User: What surface does this minibinder cover on its target, a type III secretion system chaperone from Hydrogenophaga?

Target: MDEPDLFTWLQHWRWNSGHEAQAAQAMHQVEPLALQVGDAWMALSPTPQADVIRVDVLIEPVLEHEVAPWICEELLRWSFSHPYASDGLQFALAPDGALVACAQLALEPGMEAPEVEEQLMETAEQVNEAWTLIMADALLQAYRAEQAPTAGQGSLAV

Starting binder: PKLGLLRTPDAVYLVLLVPDDDDDDDDDYRIFASIPIPKNPTRSIRSLRRVARDRGLEEVELQ

In silico complex, binder last:
Amino acid sequence: MDEPDLFTWLQHWRWNSGHEAQAAQAMHQVEPLALQVGDAWMALSPTPQADVIRVDVLIEPVLEHEVAPWICEELLRWSFSHPYASDGLQFALAPDGALVACAQLALEPGMEAPEVEEQLMETAEQVNEAWTLIMADALLQAYRAEQAPTAGQGSLAV
Amino acid sequence: PKLGLLRTPDAVYLVLLVPDDDDDDDDDYRIFASIPIPKNPTRSIRSLRRVARDRGLEEVELQ
Repeated sequence: MDEPDLFTWLQHWRWNSGHEAQAAQAMHQVEPLALQVGDAWMALSPTPQADVIRVDVLIEPVLEHEVAPWICEELLRWSFSHPYASDGLQFALAPDGALVACAQLALEPGMEAPEVEEQLMETAEQVNEAWTLIMADALLQAYRAEQAPTAGQGSLAV
Repeated sequence: PKLGLLRTPDAVYLVLLVPDDDDDDDDDYRIFASIPIPKNPTRSIRSLRRVARDRGLEEVELQ
């Protein structure tokens, strides 16, 4: 795990895990490490578990798009269906309106920098798949809404 | 309706193609809406195929 260069090995990530007691206490004040893995921008943050890092993957902003209301609905449906981070992604808006997909990466004993990078690439793939599904479902729902403005039973038409 | 990817010089889009209601005899489709996506075509194609299959939709290559 002494390979330099996954940008100086995640800026001292290996030896920062020796700070887990104090890092857990200050983790919300530590600035995330930003890096690009493939075409994905990611922000890495420590967690209270010294061998777990938080991965926030930036999603290009489409929330000013005309189908954004249906995208937001599908994001809420995603949150209901995926309430635990253990098996999936959680989506969040940053204060500036940027959409991120949040995941956790557990570092196992003996992992080397190439293996960590491979895990980050797999995370980026998971984000792309989930985001594609959300967008596709949002488009379908928007189309259904245009076809039947008072769709479903119990609608409150005026 | 069909899911597709539309490639332009500036961007790649996820599109929904819907039937044109007034012309059933020809396979006339129109773009209902499009959303820009990252320019990673390999991942986008795989994701499109999986999502189309899961939703029972055809996928479309656009030029």

Expert: Mostly one long helix. The binder's strands lie against a nonpolar stretch around target M135, L139 and Y143, and also reach the loop bearing H65. The binder's helix faces target E125, N128, E129 and D137. Swaps always name binder residues, and any residue numbered above 63 is the target's. All structures and binding outcomes here are predicted, not measured.

User: Is the variant with I35Y, I37F and S44D worse at binding than the starting design?

Expert: Yes, it is predicted to be worse, so the start remains the incumbent. Y35 gains a hydrogen bond to target E60 but gives up isoleucine's nonpolar contacts with V67 and L139, possibly a poor trade. F37 adds T132 to its M135 contact, while D44 loses serine's faint touch on N128.

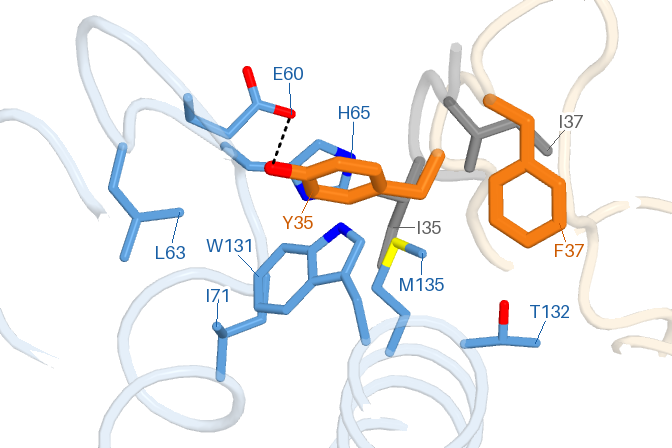
I35Y and I37F near target E60, H65, T132 and M135, with old side chains gray, new ones orange and target residues blue. Only one of the repeated predictions is pictured each time, with dashes for its possible hydrogen bonds; the discussion ignores those that don't recur across predictions.

User: Would L3Q, R43K and R55Q be preferred for engaging the target?

Expert: No, the incumbent is predicted to bind better. Polar Q3 only grazes A136. K43 forms a salt bridge with E125 but loses arginine's hold on N128. Q55 trades the D137 salt bridge for contact with L140 and a hydrogen bond to R144. Binder R50 also loses its bridge to E129, so weaker charge pairing may contribute.

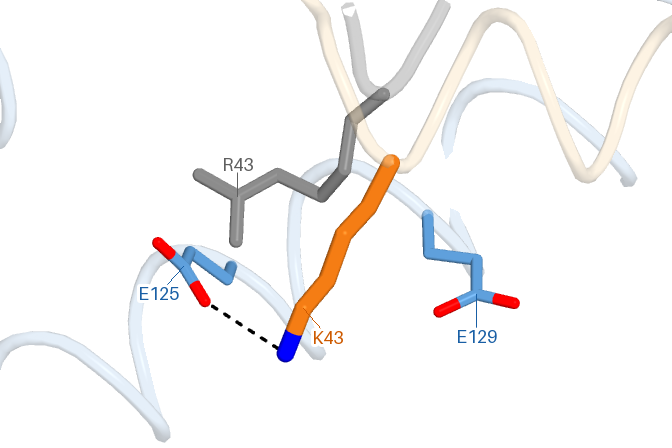
R43K near target E125 and E129, with the old binder laid onto the new pose.

User: How does a variant with V15A, N40D and S47N fare?

Expert: It fares better in the prediction and becomes the incumbent. N47 keeps serine's contacts with E129 and T132, and its longer amide adds hydrogen bonds to E125 and N128. Binder R43 gains salt bridges to target D39 and E125. A15, like valine, only brushes L139, and D40 sits near the like charge of target D39. N47 is a plausible source of the gain, though it isn't tested alone.

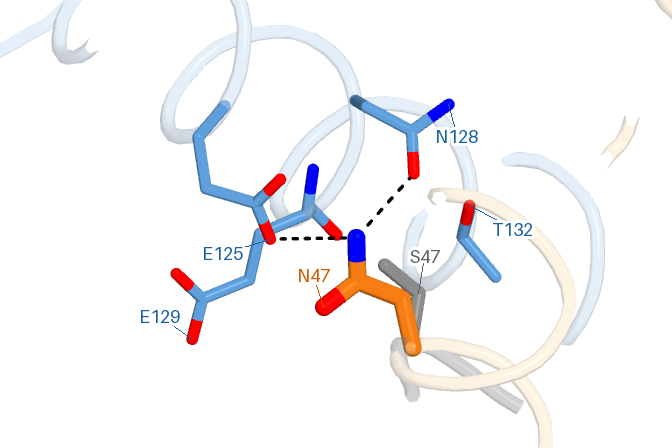
S47N among target E125, N128, E129 and T132.

User: What do L3Y, L14V and D21P do to binding?

Expert: They greatly impair predicted binding. The shorter V14 loses M135 and scarcely reaches L139, which probably loosens the nonpolar interface. Y3 loses leucine's contact with A136 in this variant, and position 21 stays clear of the target.

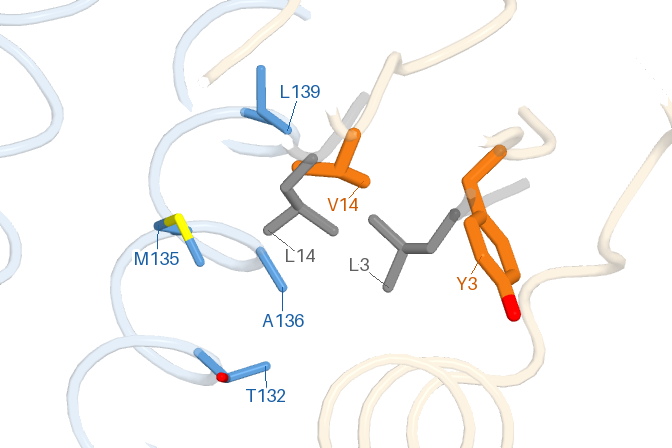
L14V and L3Y near target M135, A136 and L139.

User: Would L3I, L16V and F32V make the binder better?

Expert: Probably not; it looks far worse, and the predicted pose is too uncertain to read. In the incumbent, L3 meets A136, L16 covers L139, L140 and Y143, and F32 spans A142, Y143, E146 and L156. Valines may be too small to fill those last two sites.

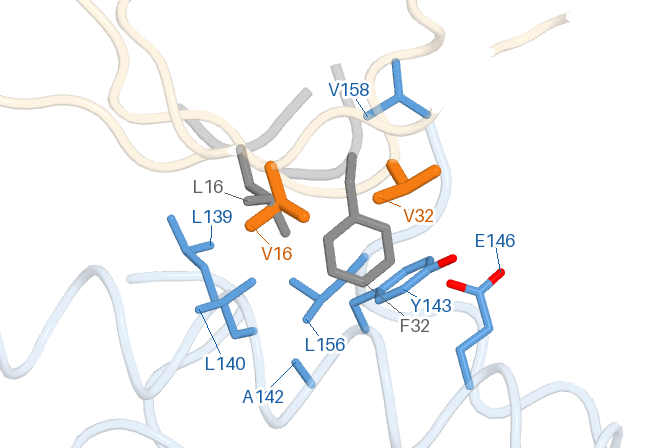
F32V and L16V near target L139, L140, A142 and Y143.

User: If F32V, I37L and L57F were adopted, would they be worth keeping?

Expert: No, predicted binding falls steeply, again without a reliable pose. The swaps remove F32's broad ring and reshape the side chains touching M135 and L140. F32V recurs from the previous variant, making it a suspect without proving it responsible.

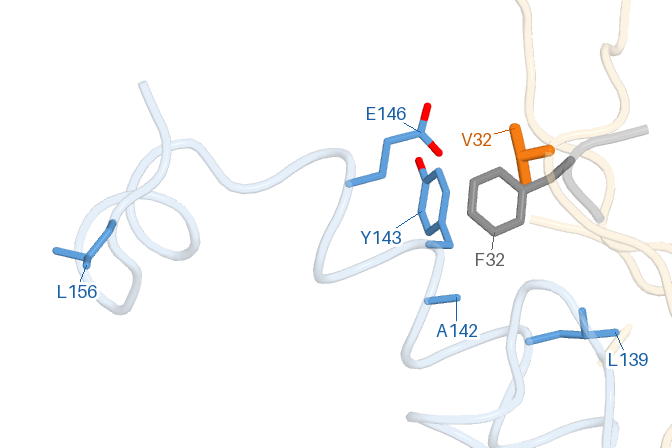
F32V near target A142, Y143, E146 and L156.

User: Is the A33Y, P38N and R55Q variant worse than the incumbent?

Expert: Yes, far worse by prediction. Y33 spreads over E66, V67, L139, A142 and Y143, where alanine makes little contact, but neighboring F32 loses A142. Neutral Q55 gives up the D137 salt bridge and L140, while position 38 stays peripheral. Added bulk apparently doesn't repay these losses.

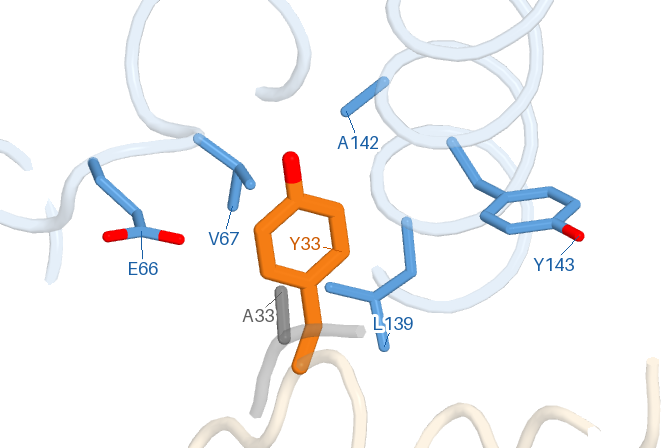
A33Y against target E66, V67, L139, A142 and Y143.

User: Would F32W, R43E and V51M be preferred?

Expert: No, the prediction strongly favors the incumbent and cannot place this variant with confidence. E43 puts a negative charge where arginine pairs with target D39 and E125, so repulsion is plausible. Tryptophan may also crowd F32's site, and M51 replaces a compact contact with L133.

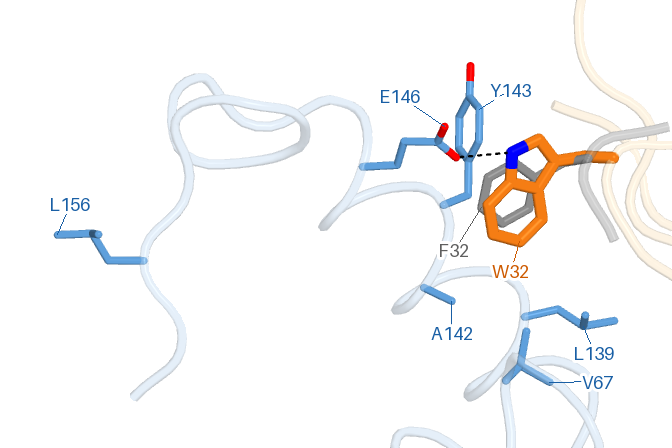
F32W near target A142, Y143, E146 and L156.

User: How about P36W, R50G and R55A?

Expert: That variant is predicted to fare far worse, with no dependable pose. It removes the arginines that pair with E129 and D137, and glycine tends to destabilize helices. W36 adds bulk where proline only skims target E60 and H65.

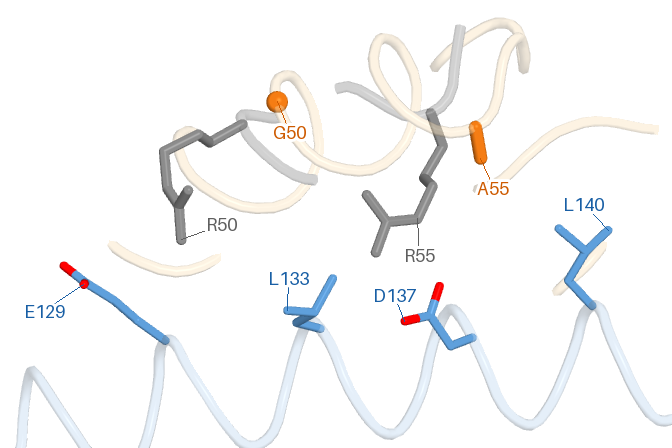
R55A and R50G near target E129, L133, D137 and L140.

User: Explain what V18L, P38V and R50M do.

Expert: They sharply weaken modelled binding. L18 touches Y143 just as valine does, and V38 loses only faint contacts. Uncharged M50 loses the E129 salt bridge and finds no replacement partner, a likelier cost. Binder S34 and S44 also lose hydrogen bonds to H65 and N128.

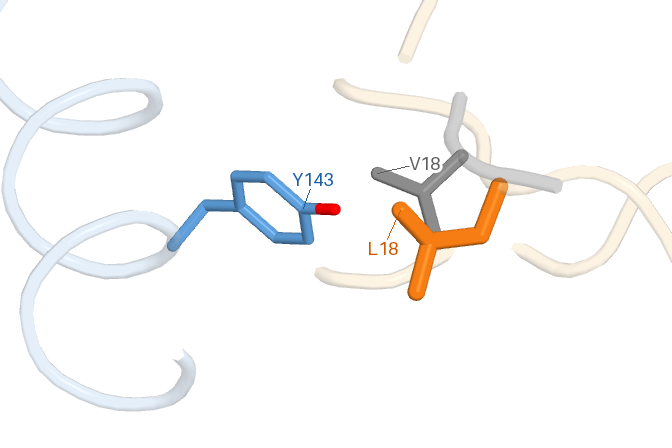
V18L beside target Y143.

User: Would L14V, R43E and R55Q improve the binder?

Expert: Probably not; predicted binding is much poorer. E43 still touches E125 but now matches its charge, and binder R46 and N47 lose their bonds to that glutamate. V14 keeps M135 but loses L139. Q55 hydrogen-bonds to D137, without arginine's charge attraction.

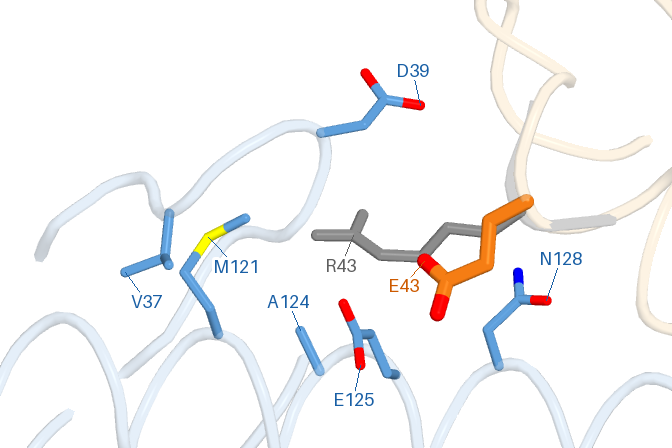
R43E near target D39, E125 and N128.

User: Would L16V, R43S and R50H be worth keeping?

Expert: No, expected binding declines severely, and the pose is unresolved. Serine and mostly neutral histidine are poor substitutes for arginines reaching E125 and E129, while V16 shortens the side chain covering L139, L140 and Y143.

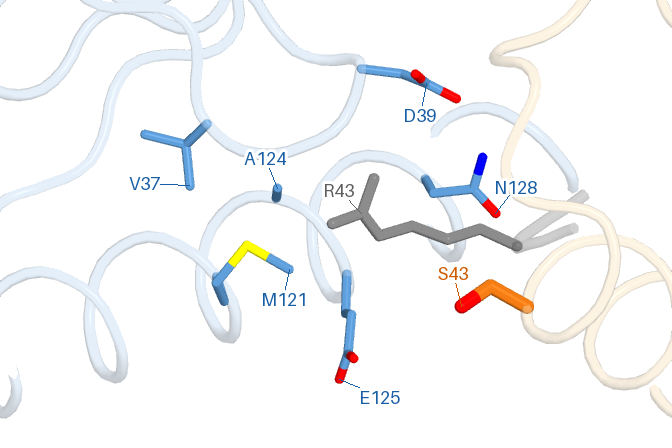
R43S near target D39, E125 and N128.

User: Is the D28A, V51I and E59V variant worse at binding?

Expert: No, it is predicted to be better and becomes the incumbent. I51, one carbon larger than valine, keeps L133 and also reaches T132, as does binder L48. Positions 28 and 59 have no lasting target contact before or after, though shedding two negative charges could help against this acidic surface.

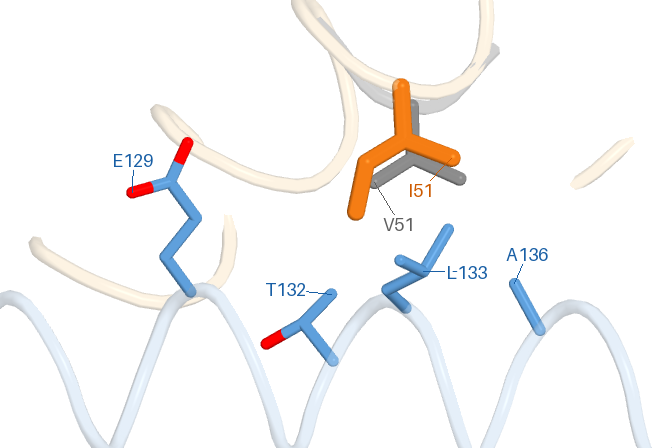
V51I beside target T132 and L133.

User: Would A33Y, S34Q and R50A be preferred?

Expert: No, the incumbent is expected to bind far better. Q34 keeps serine's hydrogen bond to H65, which uses the backbone. A50 loses the E129 salt bridge. Y33 again makes broad contact while F32 loses A142, and I35 loses V67, suggesting that the tyrosine displaces its neighbors.

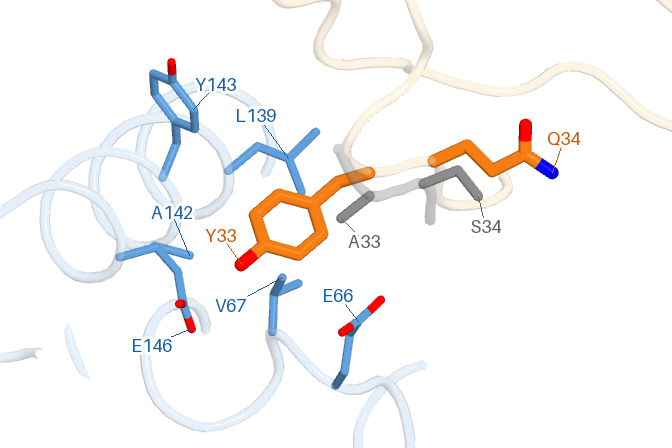
A33Y and S34Q near target E66, V67, L139 and A142.

User: How does the variant with L3Y, I37M and L57M fare?

Expert: Better, according to the prediction, and it takes over as incumbent. Y3 keeps leucine's A136 contact, hydrogen-bonds to that residue's backbone and reaches L140. M57 preserves contact with L140, while M37 lets go of M135. Y3 makes no lasting contact in the earlier variant containing L14V, so its fit seems to depend on its surroundings.

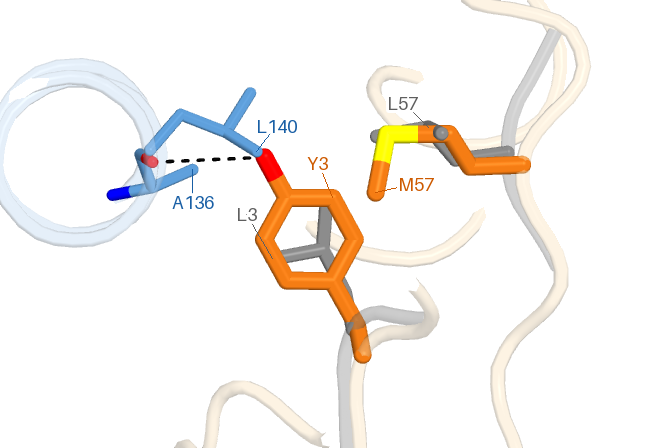
L3Y and L57M beside target A136 and L140.

User: What do P1K, R30W and R43M do to binding?

Expert: They badly impair predicted binding and leave no trustworthy pose. P1 and R30 only skim the target in the incumbent, whereas R43 pairs with E125. Losing that charge is the simplest explanation, though the swaps can't be separated.

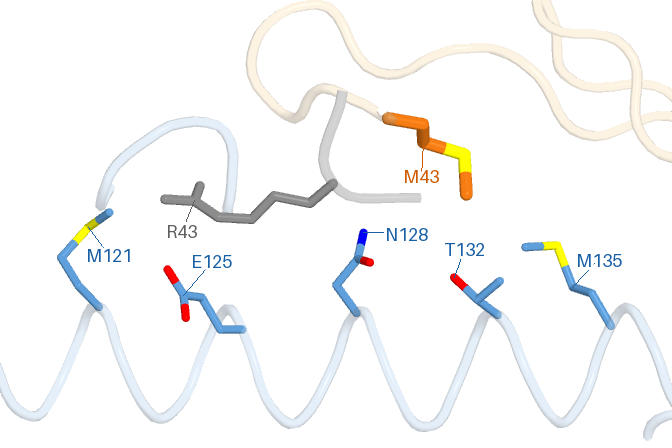
R43M near target E125 and N128, with the variant laid onto the earlier design's pose.

User: Which design is best overall?

Expert: The one carrying V15A, N40D and S47N, then D28A, V51I and E59V, then L3Y, I37M and L57M. It is predicted to bind far better than the start, with a confidently modelled interface.

Final binder: PKYGLLRTPDAVYLALLVPDDDDDDDDAYRIFASIPMPKDPTRSIRNLRRIARDRGMEVVELQ

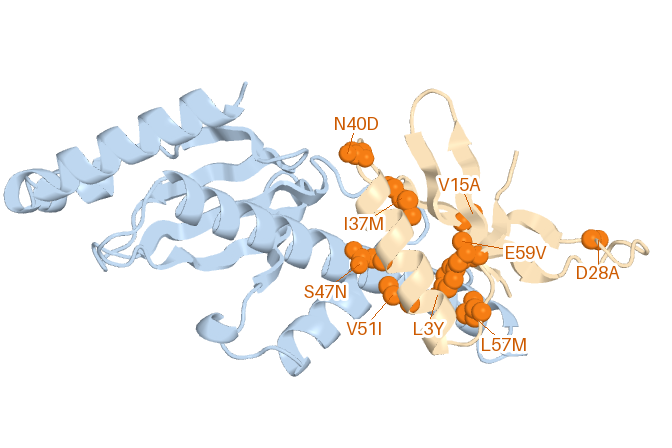
The final complex, with the target pale blue, the binder pale orange and side chains that differ from the start as orange spheres.

User: What does this target want from a binder?

Expert: The predictions favor nonpolar strands beside a positively charged helix. Binder L14, L16, V18, F32 and I35 cover the target from M135 to Y143, while Y3 and M57 meet L140. On the binder's helix, arginines at 43, 50 and 55 pair with E125, E129 and D137. Polar S44 and N47 hydrogen-bond to N128, and I51 fits against T132 and L133.

The predictions disfavor replacing those arginines, shrinking L14 or L16 to valine, exchanging F32 for valine or tryptophan, and putting tyrosine at 33. Since every swap comes with others, these patterns are inferences, firmest where they recur.